Mutating a nanobody against the regulatory protein TetR

A glutamate projects from a helix at the centre of this site, its carboxylate available for hydrogen bonds and its short carbon stem for packing. It belongs to the regulatory protein TetR from Alphaproteobacteria, and the binder is a nanobody of 113 residues. All structures and binding outcomes here come from computational prediction, not experiment.

Target sequence: MKDLNRRRLTREETREQTRQRLIESARQQVAARGFNAASMRDIAEAAGYSQGAFYSNFESKEALLLEVLKLHKLEESERVASIIDAAGDDIEAALDGLDAWAEKLSESPEHALISAELQLHAVRNPEFGKAYWAIMAEQRALYAQLAKRLFDLSKTPPPVALEDLAGGLMALERSMTLDRAISPGSMLSMVPVLLRALLDNQERSRA

Starting nanobody: QVQLQESGGGLVQAGGSLRLSCAASGNIYLINGLGWYRQAPGKEREFVAAIFGDIETHYADSVKGRFTISRDNAKNTVYLQMNSLKPEDTAVYYCASPVGKYWGQGTQVTVSS

Co-folded model of the target and the binder:
Amino acid sequence: MKDLNRRRLTREETREQTRQRLIESARQQVAARGFNAASMRDIAEAAGYSQGAFYSNFESKEALLLEVLKLHKLEESERVASIIDAAGDDIEAALDGLDAWAEKLSESPEHALISAELQLHAVRNPEFGKAYWAIMAEQRALYAQLAKRLFDLSKTPPPVALEDLAGGLMALERSMTLDRAISPGSMLSMVPVLLRALLDNQERSRA
Amino acid sequence: QVQLQESGGGLVQAGGSLRLSCAASGNIYLINGLGWYRQAPGKEREFVAAIFGDIETHYADSVKGRFTISRDNAKNTVYLQMNSLKPEDTAVYYCASPVGKYWGQGTQVTVSS
Repeated sequence: MKDLNRRRLTREETREQTRQRLIESARQQVAARGFNAASMRDIAEAAGYSQGAFYSNFESKEALLLEVLKLHKLEESERVASIIDAAGDDIEAALDGLDAWAEKLSESPEHALISAELQLHAVRNPEFGKAYWAIMAEQRALYAQLAKRLFDLSKTPPPVALEDLAGGLMALERSMTLDRAISPGSMLSMVPVLLRALLDNQERSRA
Repeated sequence: QVQLQESGGGLVQAGGSLRLSCAASGNIYLINGLGWYRQAPGKEREFVAAIFGDIETHYADSVKGRFTISRDNAKNTVYLQMNSLKPEDTAVYYCASPVGKYWGQGTQVTVSS
């Protein structure tokens, strides 16, 4: 329902609104039906647009879905950053907030379904795979930066390169979320458990 | 590119209230969460509050119960309602994305005793 007091949109603002609606429709269609079954026509029609409007905004379904992935990963990292920021120097508060976030994240499988579908497509399609990997590398770097803050606060050296740790934890979270989608009420996310174990290891706090 | 513009700062007596606004423009789909940071003279910048979507909020302990962050998606604007203000709340308040990629220019809040 439109807000009658809303000012008229510029042409650029209208294109941005259309892009956002297509992105949301693609998210829903791919999560529900998978990559191959979600056609560009179905995505456009579900958003209330023609297939022509789709092509005016995106070169391909792959381009649209890379944007979906990028936005999802940014959203995740922004929330994690905010949780750590809100905790300040209180590492236990940061870990408690991450526990709550991991539980919430594992209850909504949409992000994991999309990521898994795009990962499989990336394995089978090298050009798409390059773009997919670039997005994931940026995400790993952001999480590595956030993890560095936790290890600095605990004065514990990380056991491996932080990008590798971040990548491993991201993969674990996705897999466990998919397991919970298969069997609701199954086990909790192990990411906070593993982080706590690594941050408590006094043997690694030497120079 | 995203532009963030703060407004609503000013001078207020202790115990008073102010409401800050942060209007976002440009490629706003590049931001999902928006938040407030503050920097007092001679001190490091500190987190105040952030909002994701319409309902998920995070607050620094020093402001819980006194400050409320909210969002008007139709206006692409985030608000910080500041109640029971203390002299310690005196700072330049910045609107920013939580990963720190986009920042506003800041708005001064001064709380007199």

Numbering runs sequentially along each chain, without an antibody scheme. The glutamate is target E78, and in the starting model it meets all three binding loops: CDR1, CDR2 and CDR3. Farther along the helix, nanobody framework residue Y37 hydrogen-bonds to target D85, and framework F47 lies against target D85 and A86. Each candidate mutates the parent sequence, meaning the best nanobody so far, and is compared with it.

The first candidate is P98→A, in CDR3, where the proline rests against target E78. The mutation is predicted to impair binding, and the model cannot place the nanobody with confidence. Alanine offers less surface and restrains the backbone less, so it may hold the loop less well against the helix.

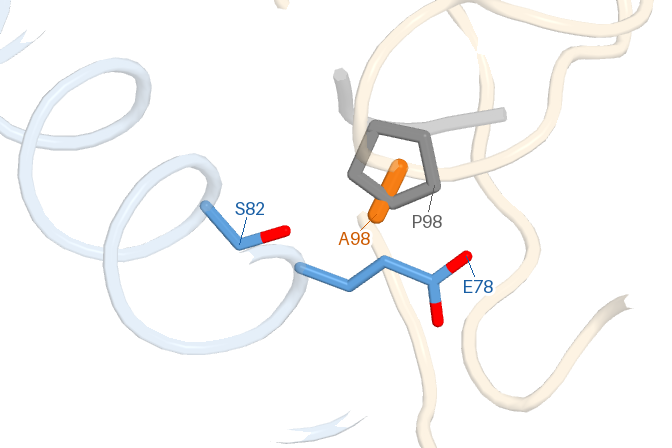
P98→A near target E78 and S82, with the old side chain in gray, the new one in orange and target residues in blue. These views use one predicted model apiece and draw its polar contacts as dashes; some don't hold up in repeat predictions, and the text doesn't count them.

Next is L30→V + V99→K. L30 in CDR1 only grazes target L74, while V99 in CDR3 packs against target S77 and E78. The predicted effect is negative, again with no reliable binding geometry. A charged lysine may be a poor substitute for a nonpolar packing residue, though its effect cannot be separated from that of L30→V.

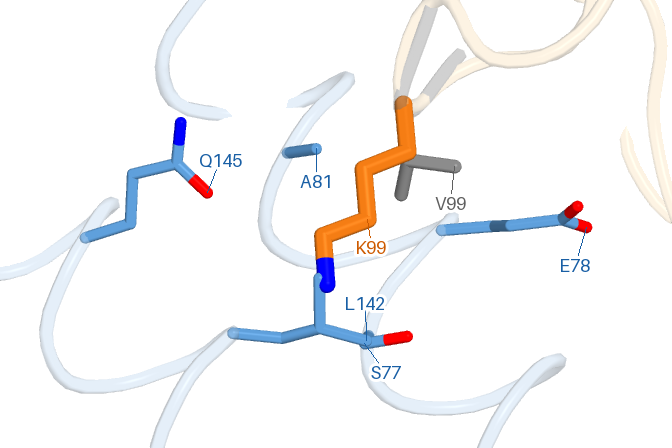
V99→K, laid onto the parent's pose, with target S77, E78, A81, L142 and Q145.

F52→Q + P98→W alters both CDR2 and CDR3. The F52 ring lies across target E78, R79 and S82, and P98 also touches E78. This candidate scores below the parent sequence and has no dependable pose. Losing a flat ring or crowding CDR3 with tryptophan could each be responsible.

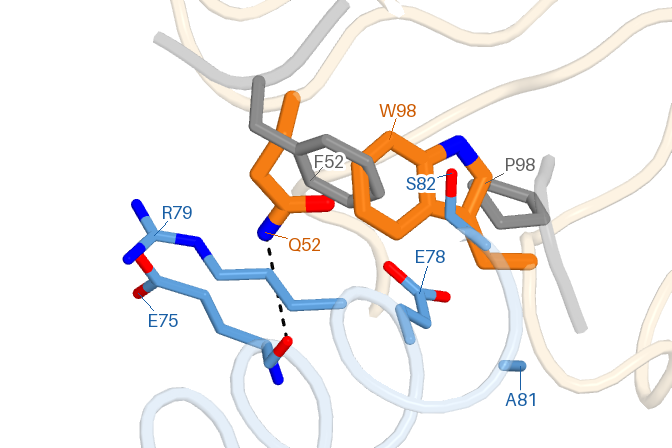
P98→W and F52→Q with target E75, E78, R79, A81 and S82.

P98→A + V99→L changes the adjacent CDR3 residues that cover target S77 and E78. It is expected to reduce affinity, and the placement is once more uncertain. Since P98→A is unfavorable alone, this says little about leucine, except that it does not rescue the alanine. The starting nanobody remains the parent sequence.

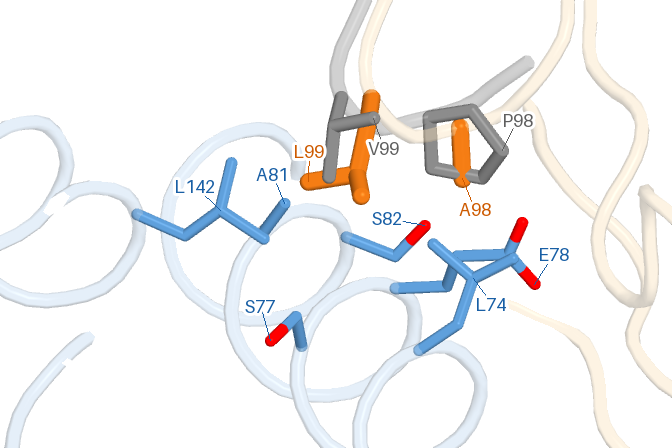
V99→L and P98→A with target L74, S77, E78, A81, S82 and L142.

I31→V + N32→S shortens neighboring side chains in CDR1. I31 brushes target E78, while N32 packs against target E75 and hydrogen-bonds to E78 through its backbone. The pair is predicted to improve binding by a large margin, and both mutations enter the parent sequence. S32 keeps the asparagine's contacts and adds a side-chain hydrogen bond to E78, while V31 lightly touches target L74 and E78. A hydroxyl close to the backbone plausibly suits that carboxylate, although the gain belongs to the pair.

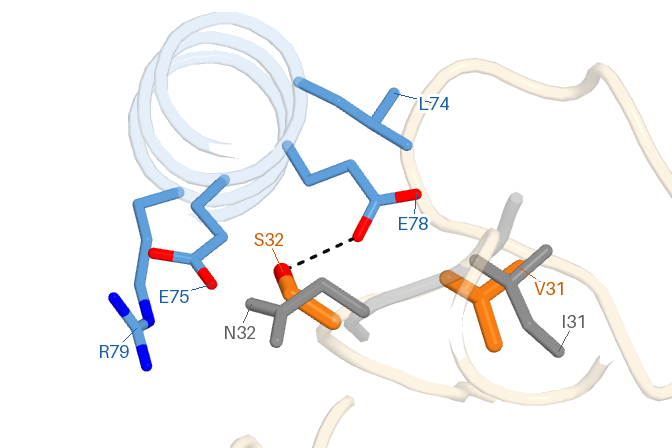
N32→S and I31→V with target L74, E75, E78 and R79.

N27→Q + S97→G involves marginal contacts: N27 in CDR1 with target E16, and S97 in CDR3 with target E78. The candidate scores below the parent sequence. Q27 still skims E16, G97 has no lasting contact, and nanobody H58 loses its hydrogen bond to target S82. Glycine may loosen CDR3, but the contacts leave the cause unclear.

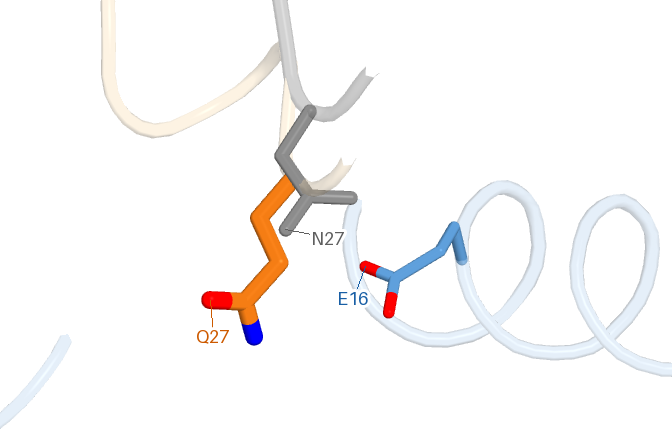
N27→Q beside target E16.

F52→G + Y59→L lies within CDR2, where F52 covers target E78, R79 and S82, and Y59 just reaches target A86. The predicted effect is strongly negative, and no trustworthy pose emerges. Removing a whole side chain from the middle of the interface seems the likelier cause, though Y59→L may contribute.

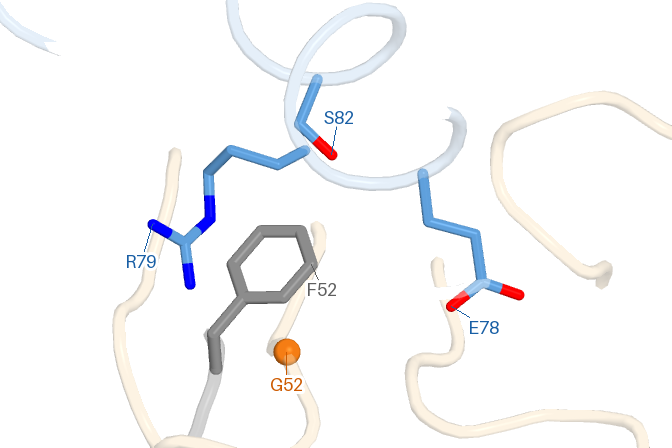
F52→G with target E78, R79 and S82.

V31→W + F52→M replaces a valine in light contact with target L74 and E78, along with the same CDR2 ring. It is expected to reduce affinity. W31 reaches target I23 and L71, but M52 packs only against target R79. On the nanobody, S32 loses its backbone bond to E78, E56 its salt bridge to target K104, and H58 its bond to target S82. The new hydrophobic contact apparently does not repay the weaker hold on the central helix.

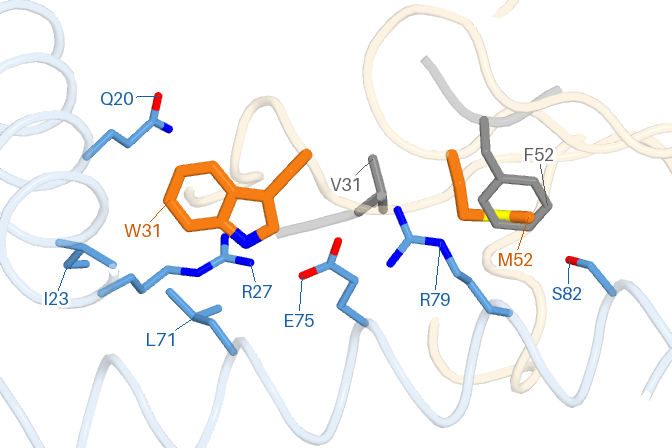
F52→M and V31→W with target Q20, I23, R27, L71, E75, R79 and S82.

In Y59→M + S97→R, the original residues make only glancing contact, with target A86 and E78 respectively. The mutations are predicted to impair binding severely. R97 forms a salt bridge with E78, M59 stays marginal, and nanobody F47 gains packing on target S82. CDR1 suffers, however: Y29 leaves target E16, and S32 loses both its packing on target E75 and its backbone bond to E78. Arginine may be displacing CDR1 from the glutamate, in which case an attractive charge pair costs more than it brings.

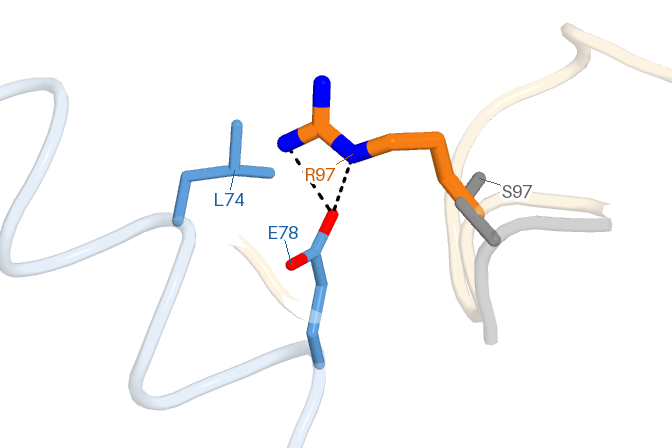
S97→R with target L74 and E78.

F52→H changes only the ring lying over target E78, R79 and S82. The predicted effect is positive, and H52 is carried forward. Histidine retains that packing and adds a hydrogen bond to S82, although nanobody H58 gives up its own bond to S82 and nanobody E56 loses target K104. A flat ring with polar nitrogens seems to match this polar surface better than phenylalanine. Keeping a ring also distinguishes it from the glutamine, glycine and methionine tried here.

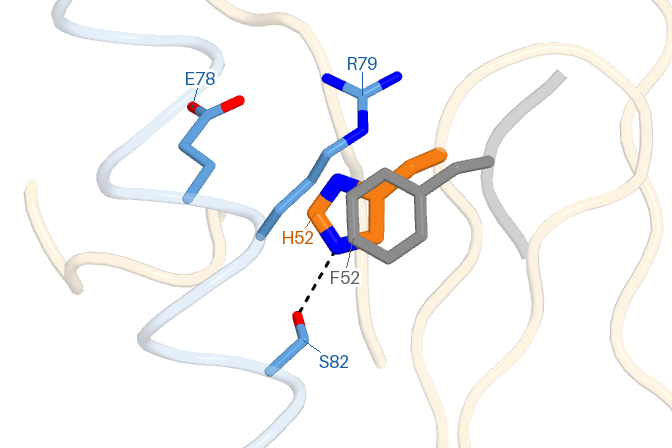
F52→H with target E78, R79 and S82.

Y29→R + S32→H returns to CDR1. Y29 sits loosely by target R19, Q20, E67 and L71, while S32 packs against target E75 and makes a backbone bond to E78. The candidate scores about level with the parent sequence and is not kept. R29 packs on target E16 and L71 and forms salt bridges with E16 and E67, but approaches the positively charged R19. H32 preserves the serine's packing and backbone bond and adds a hydrogen bond to E75. Repulsion and the cost of shedding water may cancel these gains.

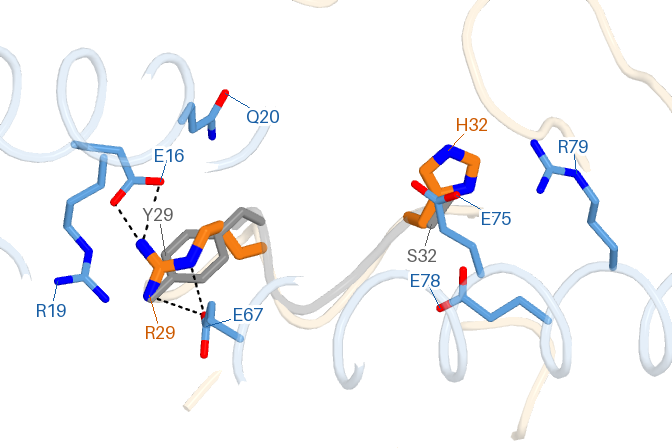
Y29→R and S32→H with target E16, R19, Q20, E67, E75, E78 and R79.

H58→Y + V99→L enlarges a CDR2 residue resting on target S82 and I83 and a CDR3 residue resting on target S77 and E78. It is expected to enhance affinity, and both mutations join the parent sequence. Each keeps its old partners and extends its reach, Y58 to target A86 and L99 to target A81 and L142. Broader nonpolar packing is the likely benefit, with neither mutation's share isolated. Leucine's earlier, unfavorable appearance came alongside P98→A and in a different parent.

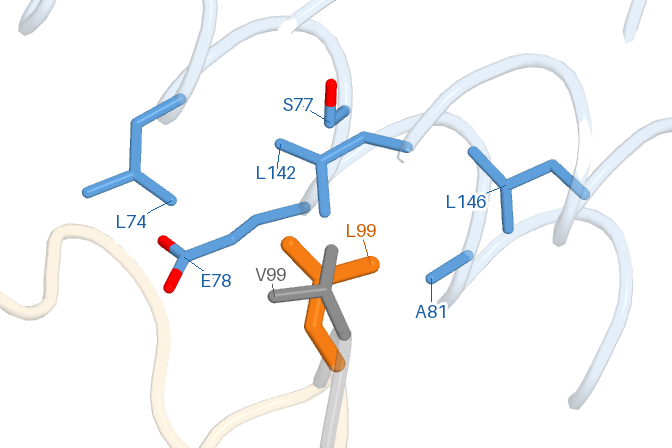
V99→L with target L74, S77, E78, A81, L142 and L146.

P98→V + L99→V changes the CDR3 proline on target E78 and the leucine spanning target S77, E78, A81 and L142. Predicted binding is essentially unchanged, so the parent sequence stands. V98 only brushes E78 and A81, while V99 packs on target L74, S77, E78 and L142. The hydrogen bonds to E78 change hands: nanobody S97 gains one, as do the backbones of V99 and G100, while the backbones of S32 and G33 lose theirs. CDR3 seems to compensate for CDR1, and proline is evidently replaceable in this setting.

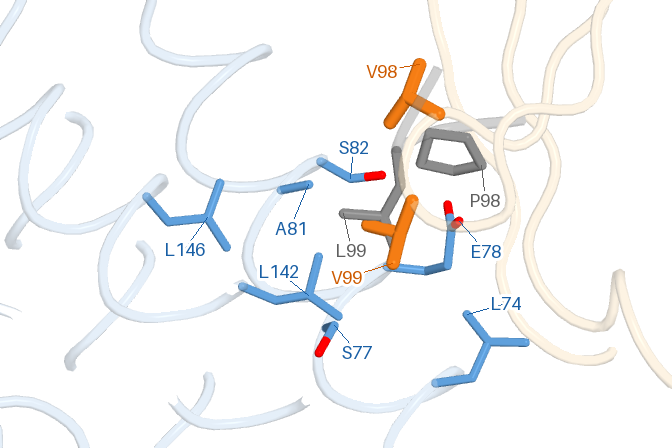
L99→V and P98→V with target L74, S77, E78, A81, S82, L142 and L146.

I28→A + E56→R pairs a CDR1 residue lacking stable target contact with the CDR2 glutamate that packs against target R79 and forms a salt bridge to it. The candidate scores below the parent sequence. A28 grazes target E16, and R56 puts positive charge beside R79. Nanobody D54 takes over the salt bridge and Y58 packs against R79, but this probably does not offset the repulsion.

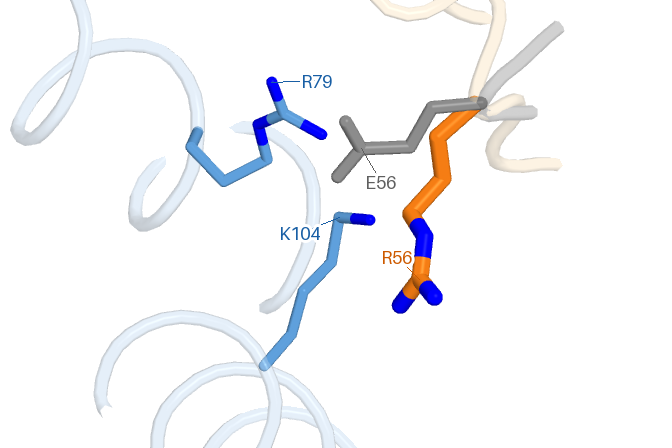
E56→R with target R79 and K104.

L30→S replaces a CDR1 leucine at the fringe of target L74 and E78. The predicted effect is neutral, and leucine stays. Serine still just touches L74, suggesting that this side chain contributes little to the interface.

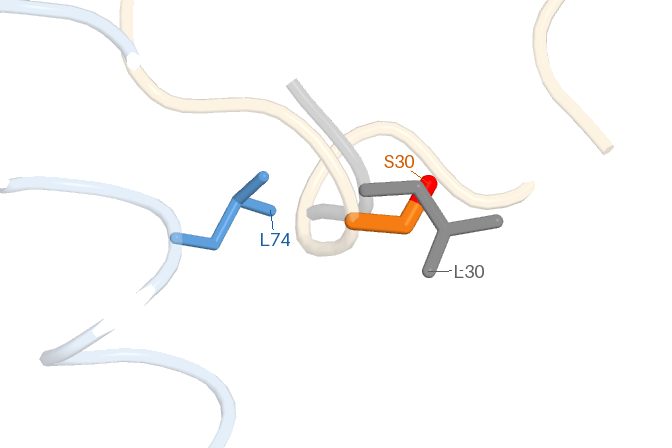
L30→S beside target L74.

In N27→Q + L99→K, the CDR1 asparagine skims target E12, and the CDR3 leucine packs on target S77, E78, A81 and L142. The pair is expected to reduce affinity sharply. Q27 brushes target E16. K99 hydrogen-bonds to S77 and retains most of the packing, but loses A81. Partly burying a charge beside L142 is a plausible penalty, consistent with the earlier lysine candidate, though neither tests lysine alone.

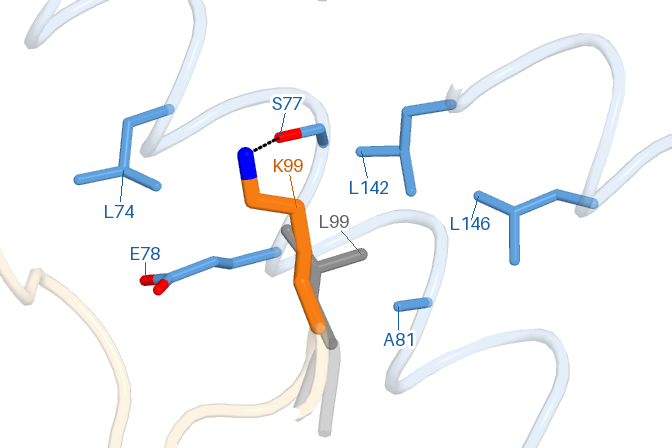
L99→K with target L74, S77, E78, A81, L142 and L146.

The best design carries I31→V + N32→S + F52→H + H58→Y + V99→L. It is predicted to bind far better than the starting nanobody, with a confidently modelled interface.

Final nanobody: QVQLQESGGGLVQAGGSLRLSCAASGNIYLVSGLGWYRQAPGKEREFVAAIHGDIETYYADSVKGRFTISRDNAKNTVYLQMNSLKPEDTAVYYCASPLGKYWGQGTQVTVSS

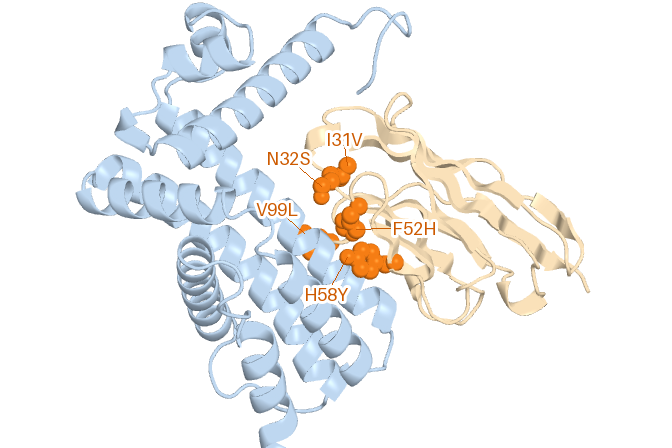
The whole final complex, with the target in pale blue, the nanobody in pale orange and the side chains that differ from the start as orange spheres.

For this target, the predictions favor surrounding E78 with hydrogen bonds and close packing. In CDR1, that means a compact V31 and S32, with the serine hydroxyl and the backbones of S32 and G33 serving the glutamate. CDR2 does best with a polar ring at 52 bonding to target S82, an acid at 56 facing target R79, and tyrosine at 58 over target S82, I83 and A86. CDR3 suits proline at 98 and an aliphatic residue at 99 reaching target L142, with leucine retained and a pair of valines about equal. Framework Y37 and F47, never varied, hold the end of the helix at target D85 and A86, while nanobody positions 29 and 30 appear more tolerant.

The predictions argue against alanine at nanobody position 98 and, on the evidence of paired mutations, against tryptophan at 31 or 98, losing the ring at 52, and positive charge at 56, 97 or 99. A new contact tends not to help when it costs the nanobody its hydrogen bonds to target E78 and nothing replaces them.